# Interface edits in a minibinder against peroxiredoxin-5

The target is mitochondrial peroxiredoxin-5 from *Panagrolaimus*.

Target sequence: MATPPTPDWSTLPKPTDDGGVTHLEGMQMPCLCLTAVEMSNDKDLQINLSSLRGVTVIFAFPRTGKPNVEPPPEWNEIPGARGCTPQNCSYKNLYEDFRKAGVRQIFGLSTQDPSYQRELVDRLCLPFPQLCDNEKQLIKALTLPTFEFEGETMLKRFAMILYDGLIVKVFYPVFPPDKNASQVLEWVRKNKAF

Starting binder sequence: SYPELQRALKKLFNLHKKKKGDIKADPSLSEEEKERQLMLAFVAFRILRREIKRANRNGIAITEEEVFEIFNELLEERGLKTVK

A model of the two together, with the target as the first chain:
Amino acid sequence: MATPPTPDWSTLPKPTDDGGVTHLEGMQMPCLCLTAVEMSNDKDLQINLSSLRGVTVIFAFPRTGKPNVEPPPEWNEIPGARGCTPQNCSYKNLYEDFRKAGVRQIFGLSTQDPSYQRELVDRLCLPFPQLCDNEKQLIKALTLPTFEFEGETMLKRFAMILYDGLIVKVFYPVFPPDKNASQVLEWVRKNKAF
Amino acid sequence: SYPELQRALKKLFNLHKKKKGDIKADPSLSEEEKERQLMLAFVAFRILRREIKRANRNGIAITEEEVFEIFNELLEERGLKTVK
Repeated sequence: MATPPTPDWSTLPKPTDDGGVTHLEGMQMPCLCLTAVEMSNDKDLQINLSSLRGVTVIFAFPRTGKPNVEPPPEWNEIPGARGCTPQNCSYKNLYEDFRKAGVRQIFGLSTQDPSYQRELVDRLCLPFPQLCDNEKQLIKALTLPTFEFEGETMLKRFAMILYDGLIVKVFYPVFPPDKNASQVLEWVRKNKAF
Repeated sequence: SYPELQRALKKLFNLHKKKKGDIKADPSLSEEEKERQLMLAFVAFRILRREIKRANRNGIAITEEEVFEIFNELLEERGLKTVK
């Protein structure tokens, strides 16, 4: 199983806080169903976001690279675009710690379609599903931060913690991507009464 | 409606956040008492959140002013100081 090497984060442009998530804390997730894909399940899931119970972590990212394919040079120039695979791996590596801390579920979130995300989930053996906002329903409903690349809309990198569908904490900008999981886990451990 | 629900829930979230901050910053409270008060404030938050969602399902909008008043009532019932 091939994964791209972790970049030297010092060589990549750092994202800045453009205020794109300041409205999110305190919002309730909309009554909206997204397709989700998970390892070892050939059938796609339908997840009603307003029905999520307990503590949920959702981490958003632009787009993972394909194995053995170099990203175009322009990708490396976009602040925060690089690092989706290391971020996903970091959540995988801490998955059991999240469960012990009381996190009921973790979702990745991107604008990639289910077949694209199925490749990712199976290749990385991710123990959590990927939410596919390829029709930009959640982006529009919550006014999520995005950027354009090659005519496609990409989510900017952020993470959020939900309690029974209420957004109680947002992490943005996320940099470096591979420290986001531990940052979120530390917050969950310290904040038991949301 | 969804916009009305969002306004009420966001008001509640902000009030709860302020109350947690007040508790954490209170130098007269022991760490044990802070933990107790944070839990009681969380109970008040959960009760009102449930009521706001139930009211919305029944077509009833709870206003931001009502959220303020009811949250403070729930705090007082639990022996906690109100939020301004």

All structures and effects on binding described here are computed, and none has been measured.

## Round 1: phenylalanine 45 to methionine

Changing phenylalanine 45 to methionine in the binder's second helix is expected to hurt, so the starting design remains the baseline. Phe45 rests against target Leu166, whereas the variant cannot be placed reliably on the target. Methionine is also hydrophobic, but its flexible chain may be a poor substitute for a flat ring.

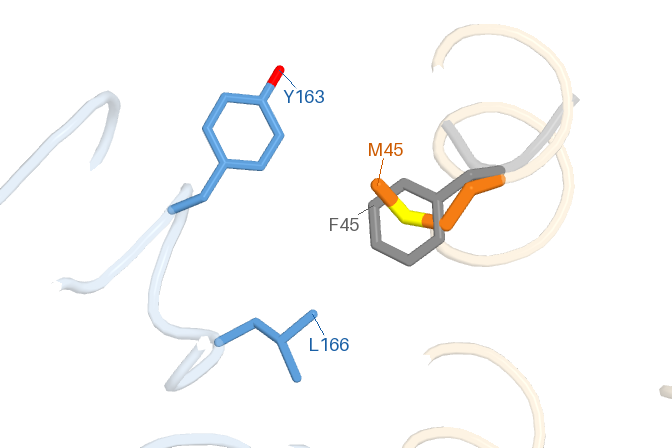
Phenylalanine 45 (gray) to methionine (orange), overlaid on the baseline pose, with target Tyr163 and Leu166 (blue). In every panel, a dashed line is a polar contact in that particular model; the text follows the consensus of the predictions, so the two can differ.

## Round 2: methionine 39 to phenylalanine

Methionine 39 to phenylalanine leaves predicted affinity about the same and is not kept. Neither side chain makes a lasting target contact from this second-helix position, which may explain the indifference.

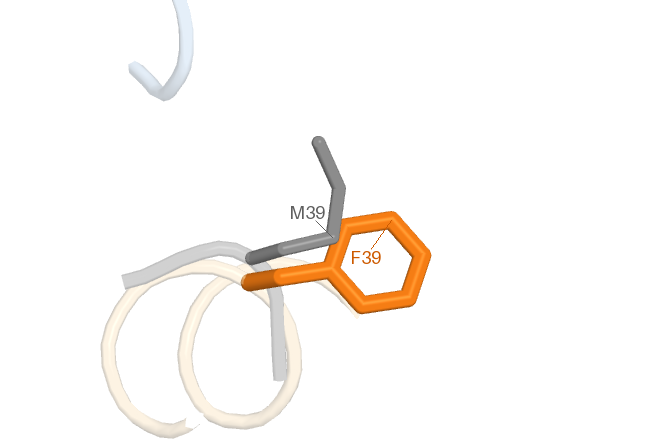
Methionine 39 to phenylalanine, with no target residue near enough to show.

## Round 3: phenylalanine 13 to tyrosine

In the first helix, phenylalanine 13 to tyrosine scores below the baseline and is dropped. Phe13 lies against target Glu25, Gly26 and Val168; with tyrosine, the binding mode becomes uncertain. The added hydroxyl may lack room or a hydrogen-bond partner.

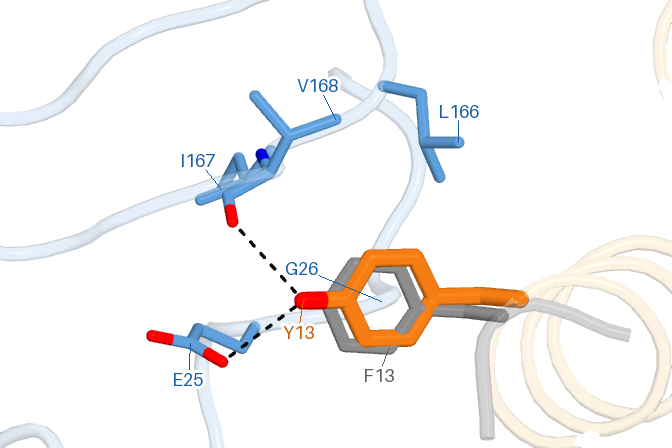
Phenylalanine 13 to tyrosine, beside target Glu25, Gly26, Leu166, Ile167 and Val168.

## Round 4: phenylalanine 42 to leucine

Phenylalanine 42 to leucine is computed to be unfavorable, and the baseline stands. From the second helix, the ring touches target Tyr163, Ala193 and Phe194. The leucine variant yields no dependable complex, perhaps because a smaller, aliphatic group cannot span the two aromatic neighbours.

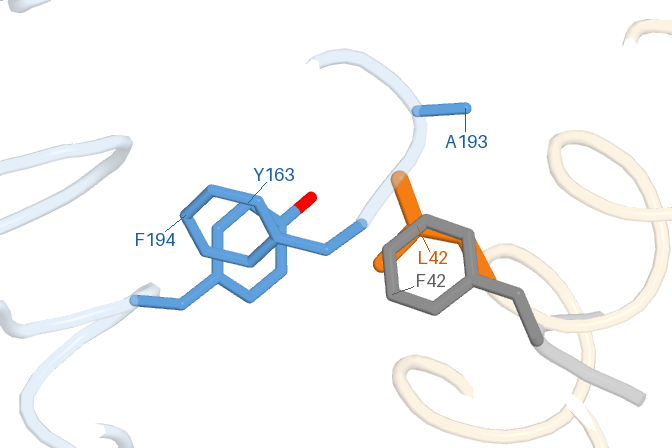
Phenylalanine 42 to leucine, among target Tyr163, Ala193 and Phe194.

## Round 5: lysine 10 to glutamate

Predicted affinity decreases on changing lysine 10 to glutamate, so lysine stays. This first-helix residue hydrogen-bonds to the backbone of target His23, while the variant's placement is unresolved. Glutamate cannot donate such a bond and may also be repelled by target Glu25.

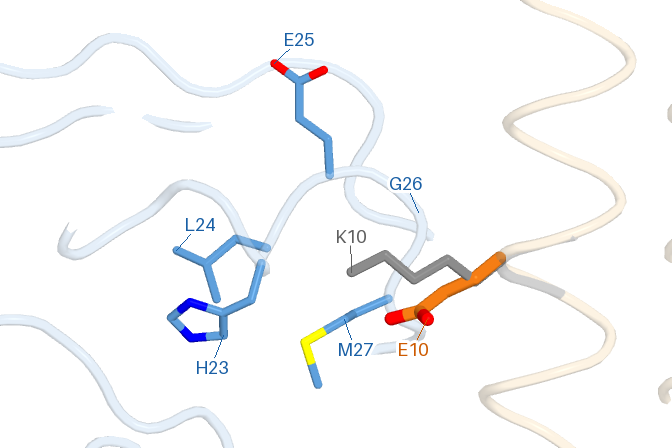
Lysine 10 to glutamate, overlaid on the baseline pose, with target His23 through Met27.

## Round 6: lysine 17 to asparagine

Lysine 17 to asparagine, further along the first helix, is inferior by the score and is discarded. Lys17 forms a salt bridge with target Glu25, and no trustworthy arrangement emerges for the variant. Asparagine, neutral and short, may fail to reach any replacement partner.

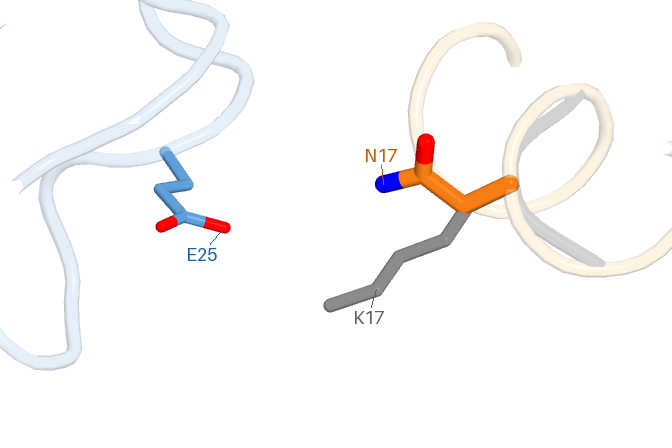
Lysine 17 to asparagine, overlaid on the baseline pose, near target Glu25.

## Round 7: glutamine 6 to methionine

Glutamine 6 to methionine is expected to hurt and is not adopted. Gln6, in the first helix, lies against target Met27 and Gln28 and hydrogen-bonds to the latter's backbone. Methionine is similar in size, so the variant's uncertain placement suggests that the amide matters.

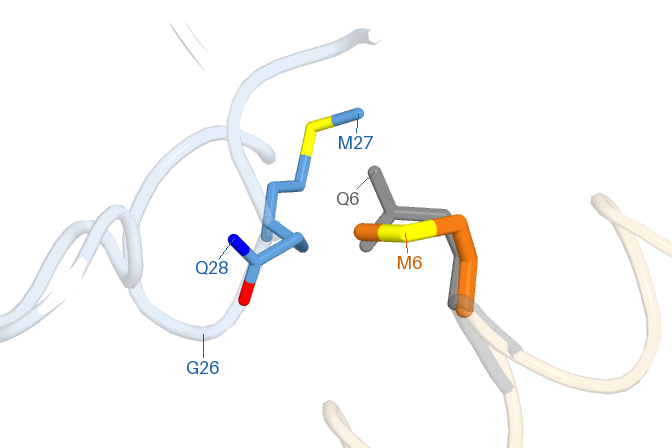
Glutamine 6 to methionine, overlaid on the baseline pose, with target Gly26, Met27 and Gln28.

## Round 8: phenylalanine 13 to lysine

With phenylalanine 13 changed to lysine, the design scores below the baseline, which is retained. The ring's contacts with target Glu25, Gly26 and Val168 give way to a poorly defined complex. Lysine could in principle pair with Glu25, but this result and the tyrosine one suggest a preference for a nonpolar ring.

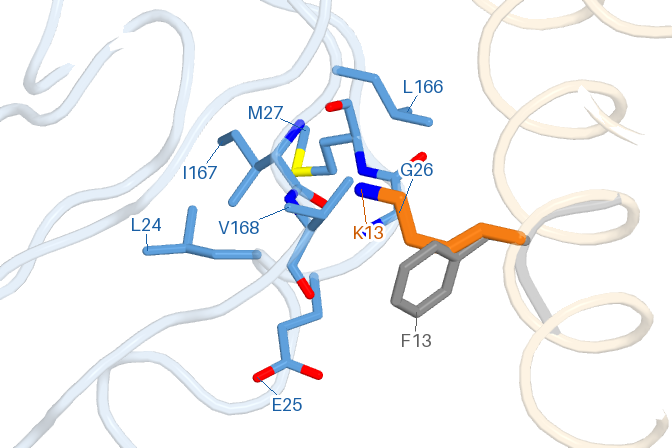
Phenylalanine 13 to lysine, with target Leu24 through Met27 and Leu166 through Val168.

## Round 9: phenylalanine 42 to valine

Phenylalanine 42 to valine decreases predicted affinity and is set aside. The variant has no reliable pose to compare with the ring's packing against target Tyr163, Ala193 and Phe194. Valine is smaller still than leucine and probably underfills the same space.

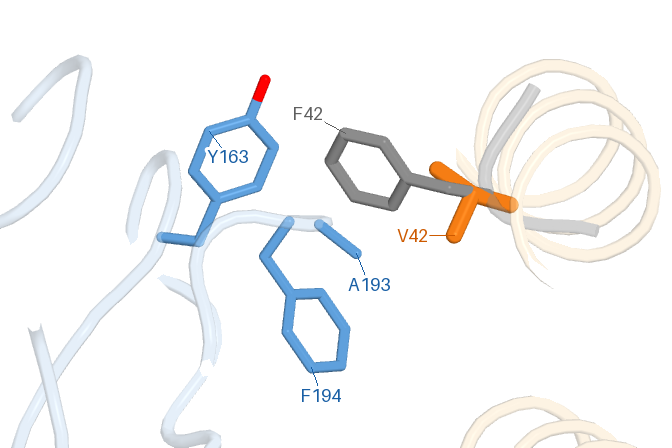
Phenylalanine 42 to valine, beside target Tyr163, Ala193 and Phe194.

## Round 10: phenylalanine 45 to tyrosine

By the score, phenylalanine 45 to tyrosine is inferior, leaving the baseline unchanged. Tyrosine preserves the ring that meets target Leu166, yet the complex becomes uncertain. Aromaticity alone seems insufficient, and a hydroxyl may be costly beside this nonpolar surface.

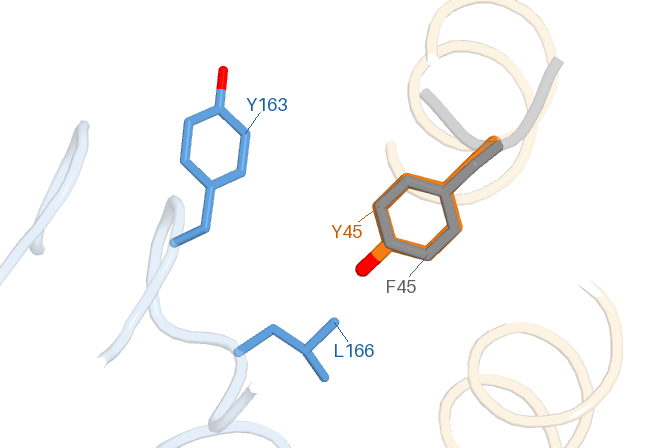
Phenylalanine 45 to tyrosine, with target Tyr163 and Leu166.

## Round 11: valine 43 to arginine

Valine 43 to arginine is computed to be favorable and enters the baseline. Neither residue touches the target consistently from this second-helix site, although binder Arg49 gains a salt bridge with target Asp164. The benefit may be indirect, since contacts at position 43 do not explain it.

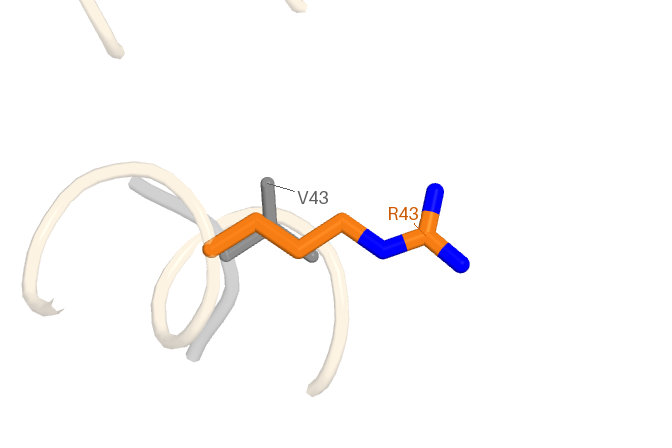
Valine 43 to arginine, with no target residue close enough to draw.

## Round 12: glutamine 6 to glutamate

Glutamine 6 to glutamate scores below the new baseline and is rejected. Gln6 contacts target Met27 and Gln28, whereas the variant has no well-determined position. Glutamate keeps the shape but, like methionine, lacks a side-chain donor, which again points to the hydrogen bond with the Gln28 backbone.

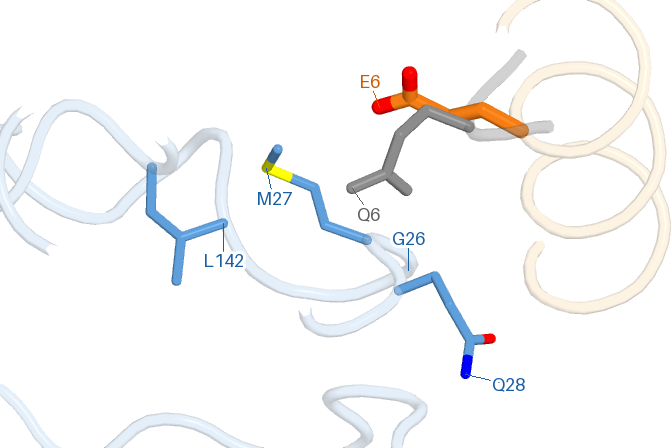
Glutamine 6 to glutamate, near target Gly26, Met27, Gln28 and Leu142.

## Round 13: phenylalanine 45 to isoleucine

Phenylalanine 45 to isoleucine is computed to be unfavorable, so phenylalanine remains. The contact with target Leu166 again gives way to an uncertain complex. Flexible, hydroxylated and branched replacements all fare worse, suggesting that both flatness and nonpolar character count.

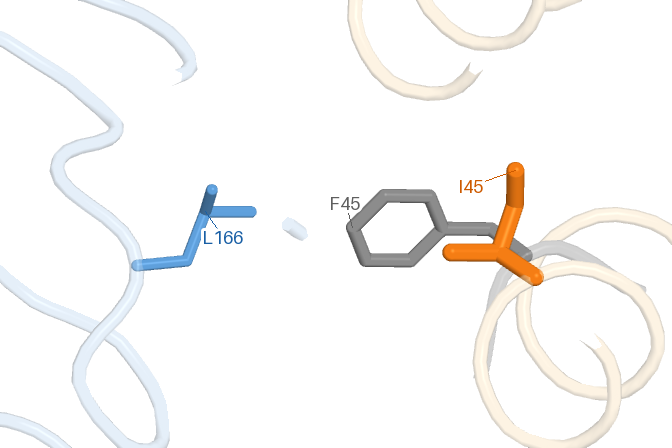
Phenylalanine 45 to isoleucine, next to target Leu166.

## Round 14: lysine 10 to arginine

Lysine 10 to arginine scores about level with the baseline and is not carried forward. Lys10 now hydrogen-bonds to the backbones of target His23 and Glu25 and touches Gly26. Arginine keeps both bonds without the Gly26 contact, and binder Arg49 loses its bond to the backbone of target Tyr163. Taken with the glutamate result, this suggests that position 10 needs a positively charged donor.

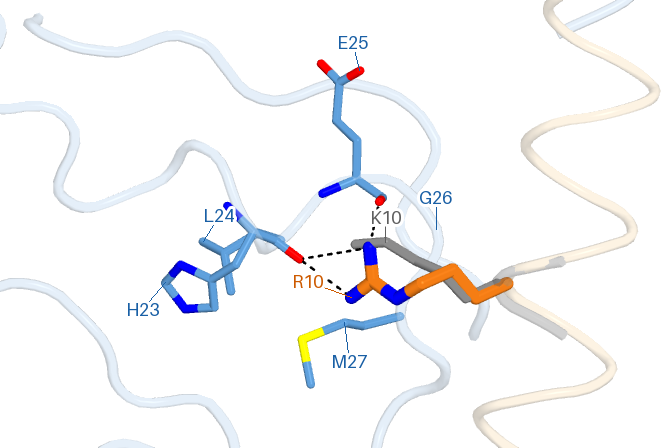
Lysine 10 to arginine, along target His23 through Met27.

## Round 15: arginine 46 to serine

Arginine 46 to serine is computed to be roughly neutral, and the baseline holds. Arg46, in the second helix, leans on target Tyr163, which serine only grazes. That contact apparently contributes little.

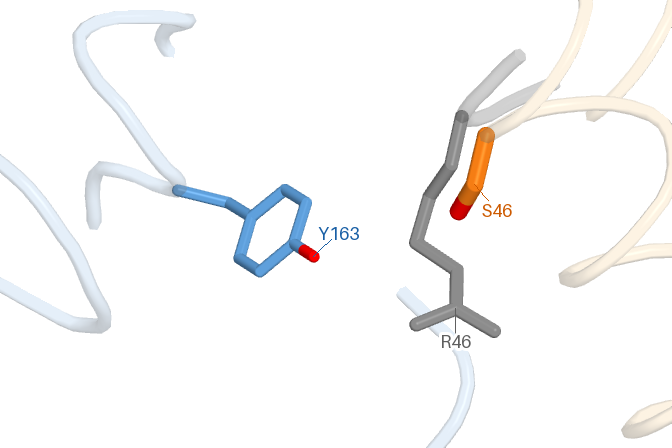
Arginine 46 to serine, beside target Tyr163.

## Round 16: lysine 17 to glutamine

Lysine 17 to glutamine is superior by the score and is kept. In the outgoing baseline, Lys17 only brushes target Glu25; glutamine instead hydrogen-bonds to the backbone of target Phe194. The gain comes although binder Arg49 loses its bond to the backbone of target Tyr163. Glutamine's extra methylene may supply reach that asparagine lacks, though the two are tested on different baselines.

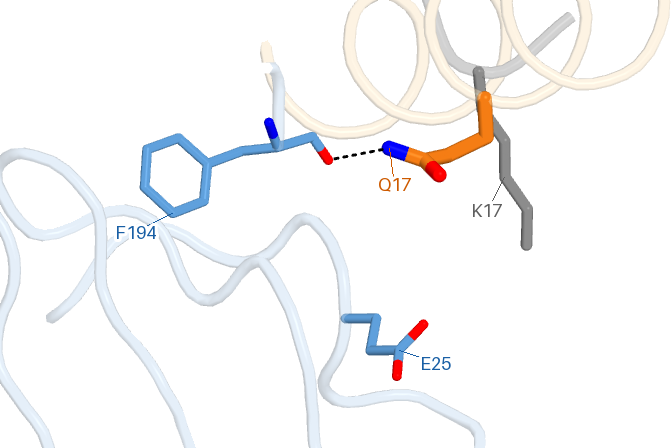
Lysine 17 to glutamine, with target Glu25 and Phe194.

## Round 17: arginine 49 to methionine

Predicted affinity increases greatly on changing arginine 49 to methionine, and this design becomes the baseline. Arg49, in the second helix, hydrogen-bonds to target Gln28 and the Asp164 backbone while lying against Asp164 and Leu166. Methionine gives up those bonds and nestles against target Tyr163, Asp164 and Leu166.

Elsewhere, binder Leu9 gains contact with target Leu166, and binder Met39 with target Lys192 and Ala193. A slimmer, uncharged side chain may let both helices settle more closely, outweighing the lost hydrogen bonds.

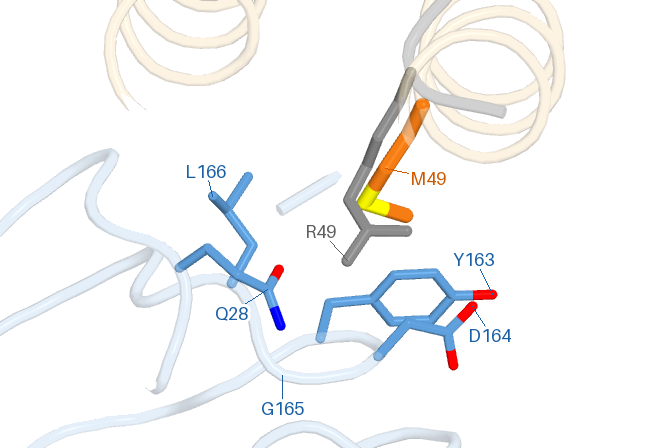
Arginine 49 to methionine, with target Gln28 and Tyr163 through Leu166.

## Round 18: methionine 49 to leucine

Methionine 49 to leucine is expected to make little difference, and methionine stays. Leucine retains the contact with target Tyr163 but not those with Asp164 and Leu166. Hydrophobic character may therefore matter more here than the exact contacts.

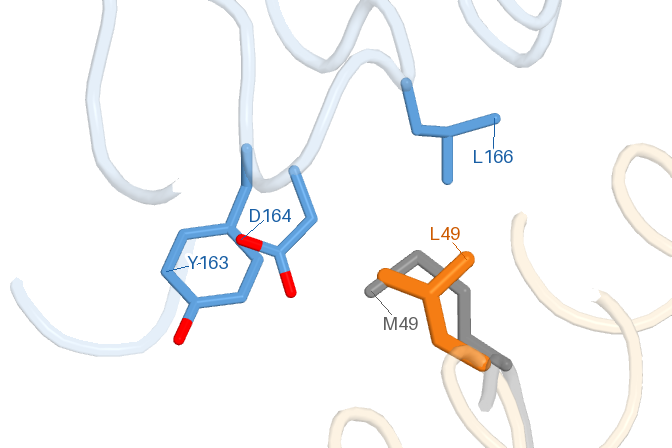
Methionine 49 to leucine, near target Tyr163, Asp164 and Leu166.

## The final design and what the predictions favor

The best design combines valine 43 to arginine, lysine 17 to glutamine and arginine 49 to methionine. It scores far above the start, and its interface is predicted with confidence.

Final binder sequence: SYPELQRALKKLFNLHQKKKGDIKADPSLSEEEKERQLMLAFRAFRILMREIKRANRNGIAITEEEVFEIFNELLEERGLKTVK

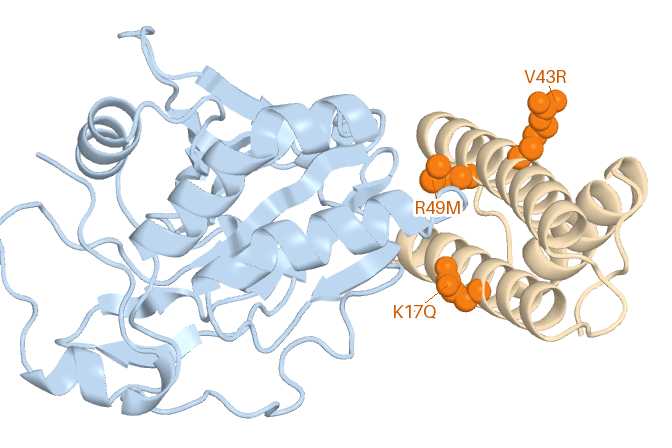
The final complex, with the target pale blue, the binder pale orange and the edited side chains as orange spheres.

The predictions favor a hydrophobic core presented by two binder helices: Phe13 against target Gly26, Leu166 and Val168; Phe42 against Tyr163, Ala193 and Phe194; and Phe45 against Leu166. At binder position 49, they prefer methionine or leucine to arginine.

Around this core, they favor binder side chains that hydrogen-bond to the backbone of the target's loops: glutamine at 6 for Gln28, lysine or arginine at 10 for His23 and Glu25, and glutamine at 17 for Phe194. Arginine is preferred to valine at 43 despite having no steady contact, while position 46 tolerates serine.

The substitutions to avoid in the binder, by these predictions, are aliphatic residues at 42 or 45, tyrosine at 13 or 45, lysine at 13, glutamate at 6 or 10, methionine at 6 and asparagine at 17.